Substitutions in a minibinder against a Microbacteriaceae helix-turn-helix protein

The target is a helix-turn-helix protein from Microbacteriaceae.

Target sequence: MSAGELGSYLRARREAVPPESVGVATGARRRVAGLRREEVALLAGISAEYYVRLEQGRERNPSPQVVAGLVRALALDRPAEDFLRALAGQPPSPRRSATTDPGLVAFLDALSTTPAMAHDRVLTVVASNRLARGLTPAFTPGVNLLRAALFDPGLRSLYQGAEEAIGRLVSYLRAQAAVPPPDPRLADLVAELSAASPLFALLWARQEVVPAANGVNLLLHERYGALELRFERLTPAGSDDPVVVVYHAAPGSATERALEALARDQLGAAAALGAEDGSATVRIHSSAASATSGQPESSVKEWPRPSNSR

Starting binder sequence: MTVDEALRKIDELIEEYKDDKPVMAFLKNVKARLKKAKRTGDKELAEFMIGDFELARELLKKEKQ

Modelled complex:
């Protein structure tokens, strides 16, 4: 990669950024659509002279701090940031924790008959639609799916083949441990679960990796009966976090009819609640629906911990 | 399965897996917790540990195949 390529990229991105999107006023005398060089320099916390040298290819090795300033000044998304760092000869930025993206939430909520949720790299739910939450409280944002599966006895009885479901979650987490860069959230979760769960410690030490695949979850749902839920795992473009999981049924199946009943029940519940549902508390231990899906409820502080009673 | 039945099956597996350090650590931990649950009358702990033991048995059984 030549130094001119870095400079050309910076110029292209600067010319494409609307000034108002980064808080730069647009007066009547402005003759350019994008940012001025001095505006980028100000926002990035560097001199205008130094920025000009970057664009001209006369400066080839901006510091990580300068690159971080440019990412901020140009409002670069993650793929653009990674490309800029590559052009500057720097490693990719560490993976950031997924946050609730309003666009993702709106997309999931638009799915009228498809339960869907998204989880981050460490199996914590970061978004879900009402259908998913109606299927099981385990799909509530903030719930860690593996912690819930290990510590909630009701959720363990939900799965037909609970050992396989737990094994798949551990295998997923192990596969994530192999993906650079290291994620401190993953290390923290592994340490927590290894200390608290002999079963997790065993599965983690065995080092089995089962390929992640689309598949079928077999559930015994207290309200909706036996469910044969097909699932698809999707990764949003330009990101490997979060993973979106969508659930569906074979056409004409009893599971399809159950999903339609779920959708009707959630539509009625939403109408009854109006606009106040945003703070609803899902009680994991009090939920009869703990027998509902292959994706168990969280291990939040309400989980029973048999070893803690002593 | 009763706590006594689980303890007997654990002892059988300890002999079978004595050269497998992760399995041995698991079996010894579950055995200790089951004995504690029996001594203290803690039925909830006993049920939880028996459940863990049964899940591990299913996984180990599949690995031998």
């Amino acid at each position: 990669m030549s130094a001119g390529e870095l400079g050309s990229y910076l110029r292209a991105r600067r010319e494409a950024v609307p000034p108002e999107s980064v808080g730069v006023a647009t007066g009547a005398r402005r003759r350019v659509a994008g940012l001025r060089r001095e505006e980028v320099a100000l926002l990035a916390g560097i001199s205008a002279e130094y920025y000009v040298r970057l664009e001209q290819g006369r400066e080839r090795n901006p510091s990580p701090q300068v690159v971080a300033g440019l990412v901020r000044a140009l409002a670069l998304d993650r793929p653009a940031e990674d490309f800029l760092r590559a052009l500057a000869g720097q490693p990719p930025s560490p993976r950031r924790s997924a946050t609730t993206d309003p666009g993702l939430v709106a997309f999931l909520d638009a799915l009228s008959t498809t339960p869907a949720m998204a989880h981050d790299r460490v199996l914590t739910v970061v978004a879900s639609n009402r259908l998913a939450r109606g299927l099981t409280p385990a799909f509530t944002p903030g719930v860690n799916l593996l912690r819930a599966a290990l510590f909630d006895p009701g959720l363990r009885s939900l799965y037909q083949g609970a050992e396989e479901a737990i094994g798949r979650l551990v295998s997923y987490l192990r596969a994530q441990a192999a993906v650079p860069p290291p994620d401190p959230r993953l290390a923290d979760l592994v340490a927590e679960l290894s200390a608290a769960s002999p079963l997790f410690a065993l599965l983690w030490a065995r080092q089995e990796v089962v390929p992640a695949a689309n598949g079928v979850n077999l559930l015994l749902h207290e309200r909706y009966g036996a469910l044969e839920l097909r699932f698809e795992r999707l990764t949003p473009a330009g990101s490997d976090d979060p993973v979106v999981v969508v659930y569906h049924a074979a056409p004409g199946s009893a599971t399809e009819r159950a999903l339609e009943a779920l959708a009707r029940d959630q539509l009625g519940a939403a109408a009854a609640l109006g606009a106040e549902d945003g703070s609803a508390t899902v009680r994991i231990h009090s939920s009869a629906a703990s027998a509902t899906s292959g994706q168990p409820e969280s291990s939040v502080k309400e989980w029973p911990r048999p070893s803690n009673s002593r | 399965m009763t706590v006594d039945e689980a303890l007997r099956k654990i002892d059988e597996l300890i002999e079978e897996y004595k050269d497998d350090k992760p399995v041995m650590a698991f079996l010894k931990n579950v055995k200790a917790r089951l004995k504690k649950a029996k001594r203290t009358g803690d039925k909830e702990l006993a049920e939880f540990m028996i459940g863990d033991f049964e899940l591990a048995r299913e996984l180990l059984k599949k690995e031998k195949q």

Every structure and every effect on binding described here comes from computation, not experiment.

Step 1. The starting binder receives E44→D + F48→W + D52→F + L55→P. E44 has no lasting contact, F48 rests on target F151 and R156, D52 pairs with R156 and touches L199, and L55 lies against target R156, A162, E163 and L199. The predicted association deteriorates sharply, and the start remains the working design. No reliable bound arrangement emerges. Proline may disrupt binder helix 3, though its effect is not isolated.

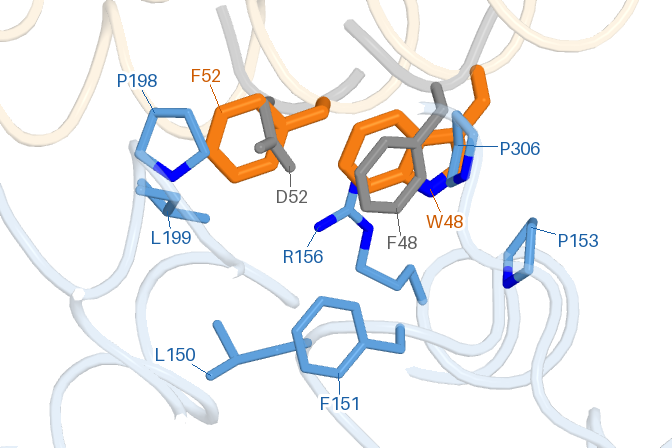
F48→W and D52→F are overlaid on the earlier pose near target F151, R156 and L199, with old side chains gray, new ones orange and target residues blue. The close-ups each come from a single predicted structure, whose polar contacts are dashed; a bond that most other predictions lack is treated as absent in the text.

Step 2. P22→E + K36→V alters binder helix 2, where P22 touches target A205 and K36 has no steady partner. The pair is predicted to stabilize the complex and is kept. E22 reaches target R206 as well as A205, while V36 stays out of contact. An acid near arginine may help, but neither substitution is tested alone.

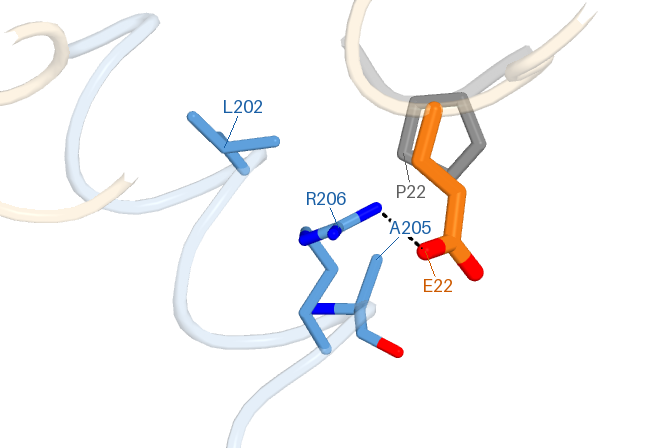
P22→E is shown beside target L202, A205 and R206.

Step 3. F48→Q replaces the ring lying against target F151. Relative to the working design, the variant is expected to bind better, and it is carried forward. Q48 still touches F151, so the contacts do not explain the gain; a polar group may suit this spot better.

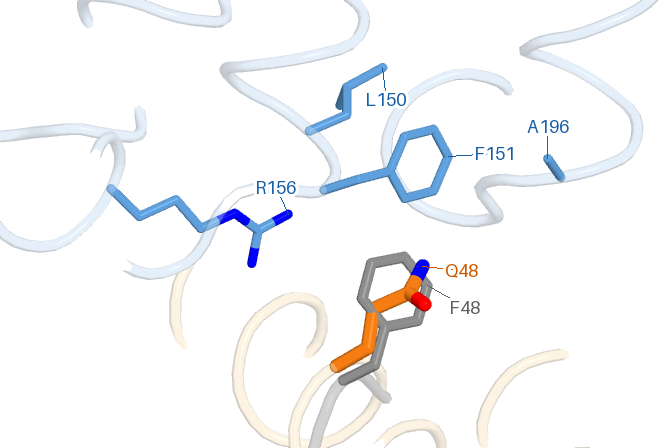
F48→Q is shown beside target F151 and R156.

Step 4. R33→A + Q48→M + M49→I + E63→Q spans helices 2 and 3. Binder R33 hydrogen-bonds to the target backbone at A195 and A196 and, like M49, touches P198; Q48 meets target F151, and E63 pairs with target R206. The set greatly reduces predicted binding and is dropped. The binder shifts: A33, M48 and I49 meet target P304, K301 and W303, V30 leaves P198, and Q63 hydrogen-bonds to R206. Losing the arginine's backbone bonds may help dislodge it.

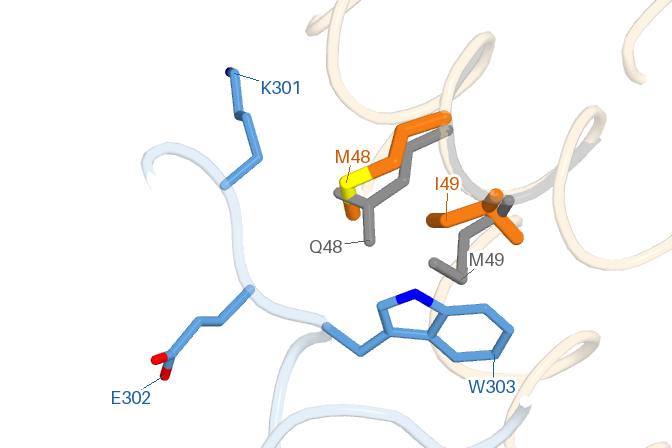
Q48→M and M49→I appear near target K301 and W303, with the old binder overlaid on the new pose.

Step 5. E22→G removes the side chain resting on target A205. This is predicted to make a poorer binder, so E22 stays. Glycine only grazes target L202, and probably costs both packing and helix stability.

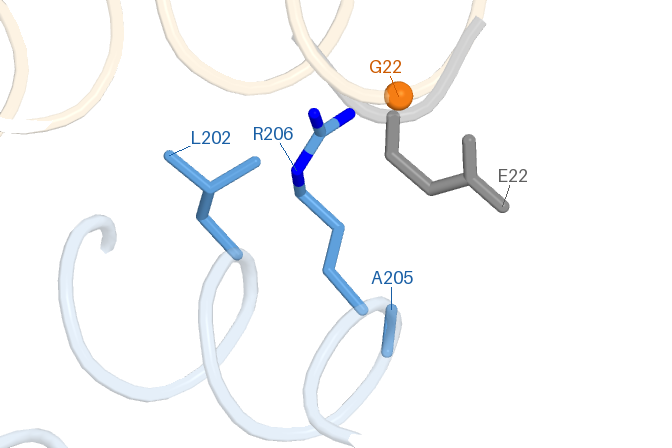
E22→G is shown beside target L202, A205 and R206.

Step 6. V23→K replaces a helix 2 residue in light contact with target L202 and R206. It greatly weakens computed binding and is discarded. K23 only brushes L202, and the salt bridge from binder D20 to target R206 disappears. The added positive charge may repel the arginine or compete for D20.

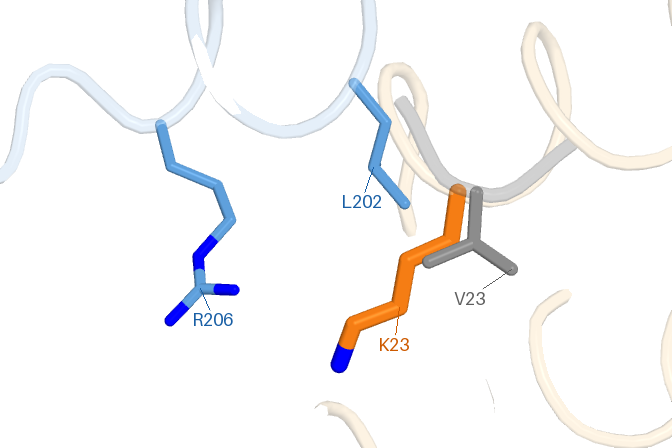
V23→K is shown beside target L202 and R206.

Step 7. D52→G + L59→M + K62→D + E63→Y runs along helix 3. Binder L59 touches target E163 and L203, while the others form salt bridges: D52 to R156, K62 to E163 and E164, and E63 to R206. The modelled association deteriorates severely, and the set is dropped. Those bridges vanish, although Y63 still leans on R206 and M59 adds target L199. Lost charge complementarity is a plausible cause, perhaps compounded by glycine in the helix.

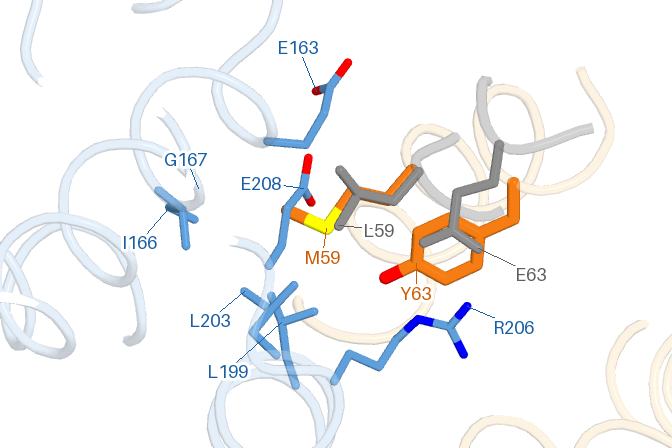
L59→M and E63→Y are shown beside target E163, L199, L203 and R206.

Step 8. In E22→T + N29→D + F53→L + L59→Y, the outgoing E22 touches target A205, N29 touches P198, and L59 touches E163 and L203; F53 has no steady partner. The computed outcome is a more stable complex, which becomes the working design. T22 and Y59 keep those contacts and both add target R206, the threonine with a hydrogen bond. D29 stays on P198, and L53 remains out of contact. Fuller engagement of R206 may help, but no single substitution can take the credit.

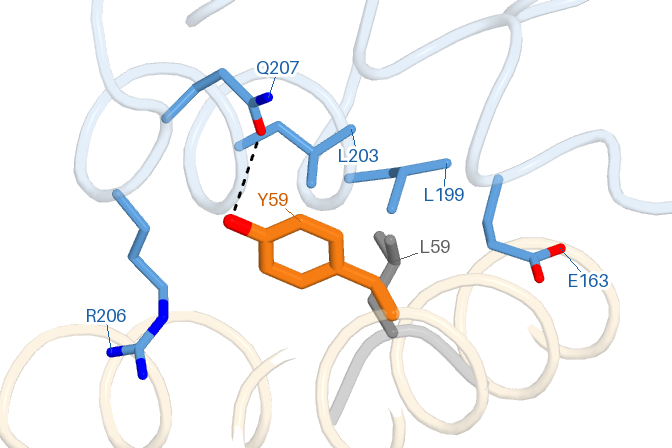
L59→Y is shown beside target E163, L203 and R206.

Step 9. V30→M + D52→Y changes a valine on target P198 and the aspartate that meets target R156 and L199. The variant is expected to bind about as well as the working design and is not adopted. M30 stays on P198. Y52 hydrogen-bonds to target S197 and the L150 backbone, and lies against both residues, P198 and L199. These contacts may offset the lost salt bridge.

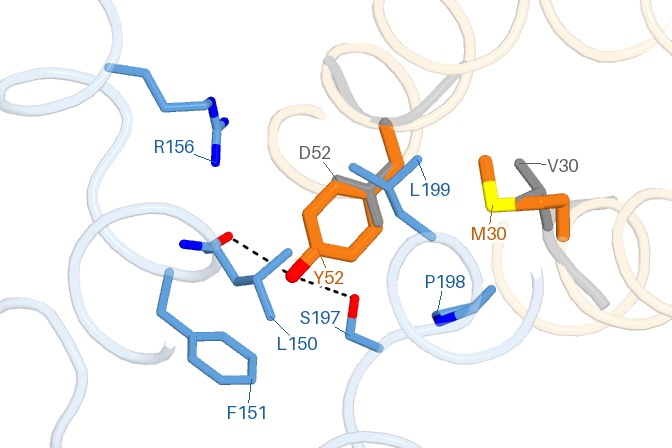
D52→Y and V30→M are shown beside target L150, R156, S197 and P198.

Step 10. F26→H + D29→A + D52→W + E63→Q replaces the ring covering target P198, L199 and L202, along with acids that meet target P198, R156 and R206, respectively. In this binder, the set sharply reduces predicted binding and is discarded. The binder moves, leaving H26 grazing L199, A29 and W52 on P198, and Q63 unpartnered; T22 loses its A205 contact and R206 hydrogen bond. Polar histidine probably covers the nonpolar patch poorly, though the other substitutions may contribute.

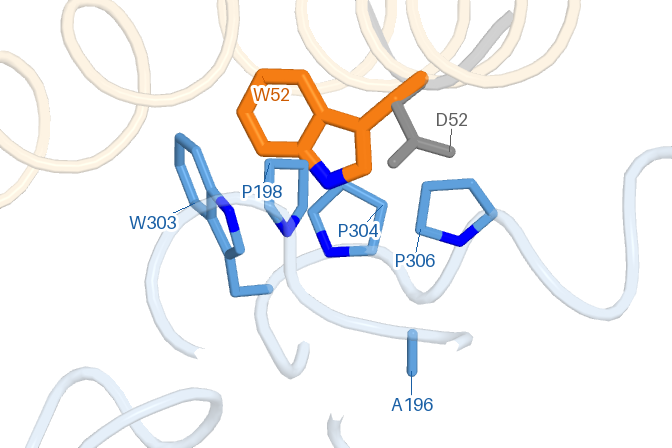
D52→W appears near target A196, P198 and W303, with the old binder overlaid on the new pose.

Step 11. F26→N + D52→L exchanges that same ring and the acid paired with target R156. The result is predicted to be a far poorer binder and is not kept. It has no dependable placement on the target, so new contacts cannot be assigned. Since step 9 tolerates losing D52, suspicion falls on losing F26, although leucine cannot make tyrosine's hydrogen bonds.

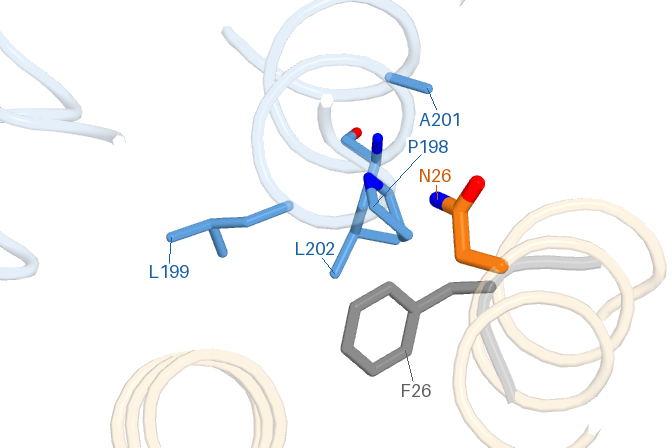
F26→N is overlaid on the earlier pose near target P198, L199 and L202.

Step 12. E58→L removes a helix 3 acid lying against the like-charged target E163. It leaves computed binding essentially unchanged, and E58 stays. Leucine still touches E163, suggesting that the repulsion costs little, perhaps because binder K62 is nearby.

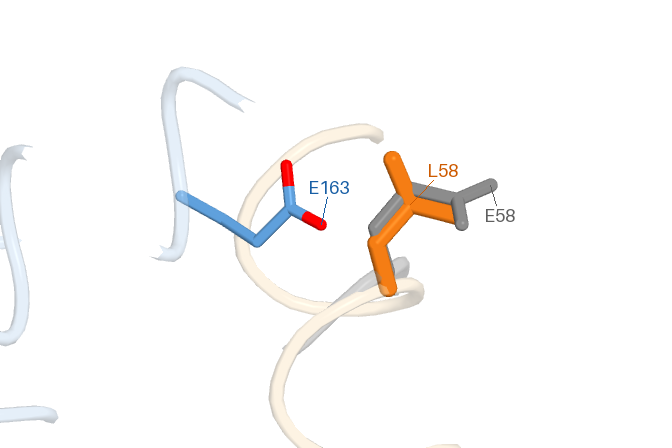
E58→L is shown beside target E163.

Step 13. T22→I replaces the threonine that touches target A205 and hydrogen-bonds to R206. The predicted association seems to hold, and T22 is retained. Isoleucine touches both residues without the hydrogen bond, so packing probably matters more here than the hydroxyl.

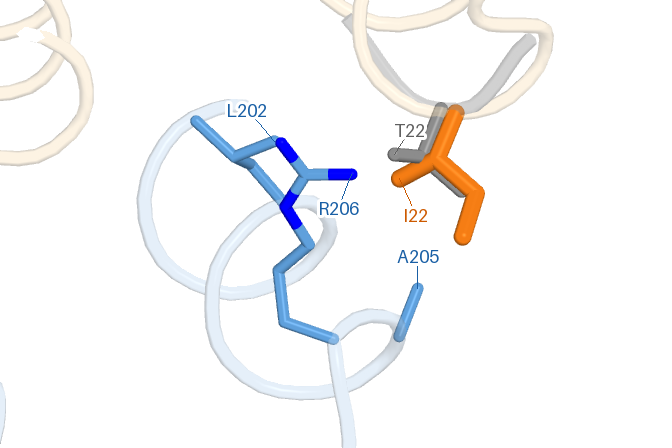
T22→I is shown beside target A205 and R206.

Step 14. Q48→E + A56→L + Y59→F + E63→D alters helix 3. Q48 meets target F151, A56 skims L199 and L202, Y59 lies on E163, L203 and R206, and E63 pairs with R206. The set is predicted to destabilize the complex greatly and is dropped. E48 and D63 keep their partners, L56 presses on L202, F59 trades R206 for L199, and binder K62 gains packing against target E164. These contacts do not readily explain the loss; crowding at 56 or charge at 48 may contribute.

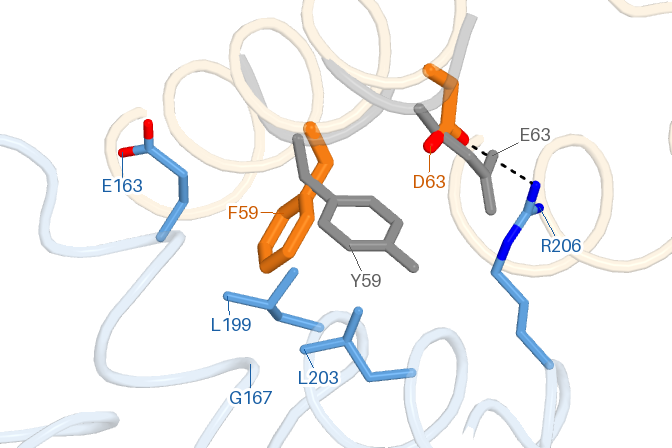
Y59→F and E63→D appear near target E163, L203 and R206, with the old binder overlaid on the new pose.

Step 15. Q48→E + L55→F changes the glutamine on target F151 and the leucine among target R156, A162, E163 and L199. The variant is expected to bind worse than the working design and is set aside. E48 only brushes target F151 and A196, while F55 exchanges R156 for I166. Glutamate at 48 again accompanies a loss, but the bulkier ring could equally be responsible.

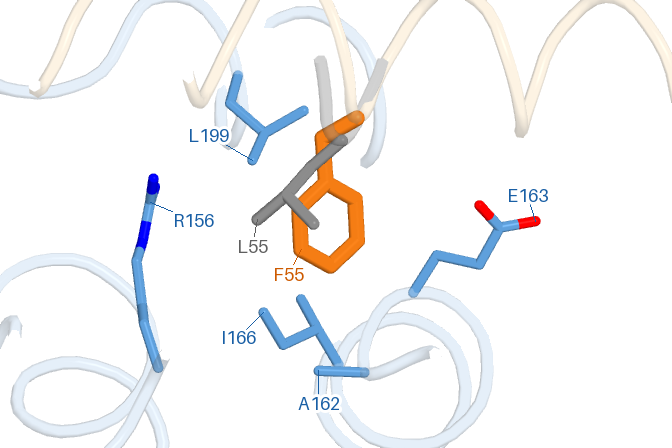
L55→F is shown beside target R156, A162, E163, I166 and L199.

Step 16. D29→M replaces the acid resting on target P198. It does not appreciably alter predicted binding, and D29 stays. Methionine makes the same contact, which suggests that charge is unimportant here.

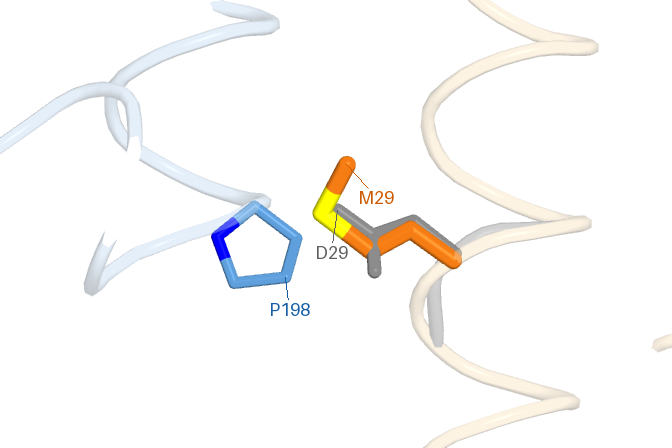
D29→M is shown beside target P198.

Step 17. Y59→V shrinks the side chain spanning target E163, L203 and R206. It is predicted to leave the binder about as good as before, and Y59 stays. Valine keeps E163 and L203 but loses R206, so tyrosine's extra reach appears dispensable.

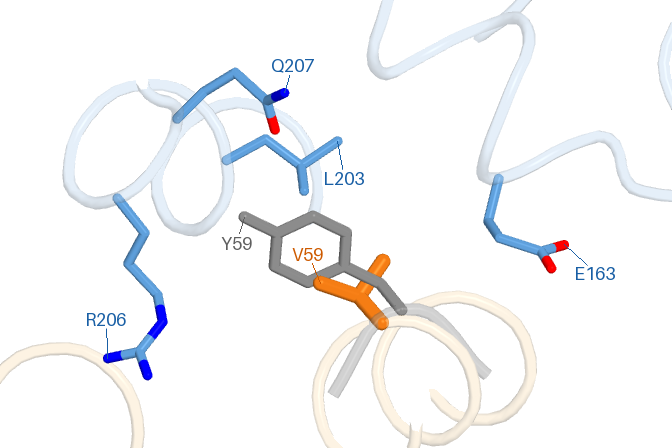
Y59→V is shown beside target E163, L203 and R206.

The best design overall is that of step 8, carrying P22→T + N29→D + K36→V + F48→Q + F53→L + L59→Y. It is predicted to bind far better than the start, with a confidently modelled interface.

Final binder sequence: MTVDEALRKIDELIEEYKDDKTVMAFLKDVKARLKVAKRTGDKELAEQMIGDLELAREYLKKEKQ

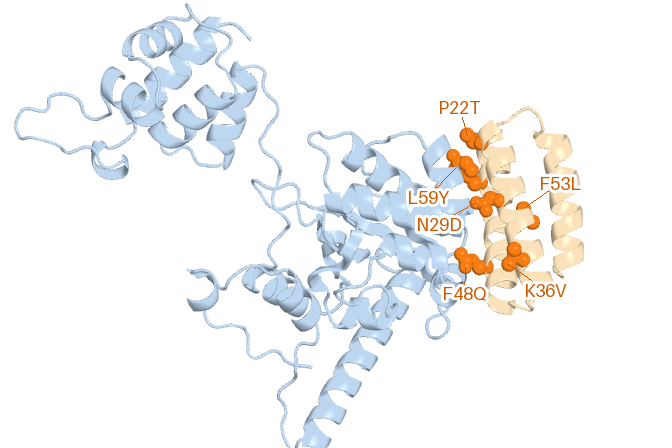
The final complex shows the target in pale blue, the binder in pale orange and side chains that differ from the start as orange spheres.

The predictions favor a binder that covers target P198, L199, L202 and L203 with nonpolar surface: phenylalanine at 26, leucine at 55 and a hydrophobic side chain at 59, where valine does about as well as tyrosine. Polar contacts surround this center. Binder D20 and E63 pair with target R206, K62 pairs with target E163 and E164, and R33 holds the target backbone. Binder position 52 can pair with R156 through aspartate or, at least alongside M30, make other contacts through tyrosine. Most of these roles are inferred from contacts and combined substitutions.

Single substitutions favor glutamine over phenylalanine at binder position 48 and a side chain that reaches target A205 at 22, while 29 and 58 each tolerate a nonpolar replacement. They argue against glycine at 22 and lysine at 23. With less certainty, the predictions also discourage polar residues at 26, glutamate at 48, proline or glycine within helix 3, and removing several salt bridges at once.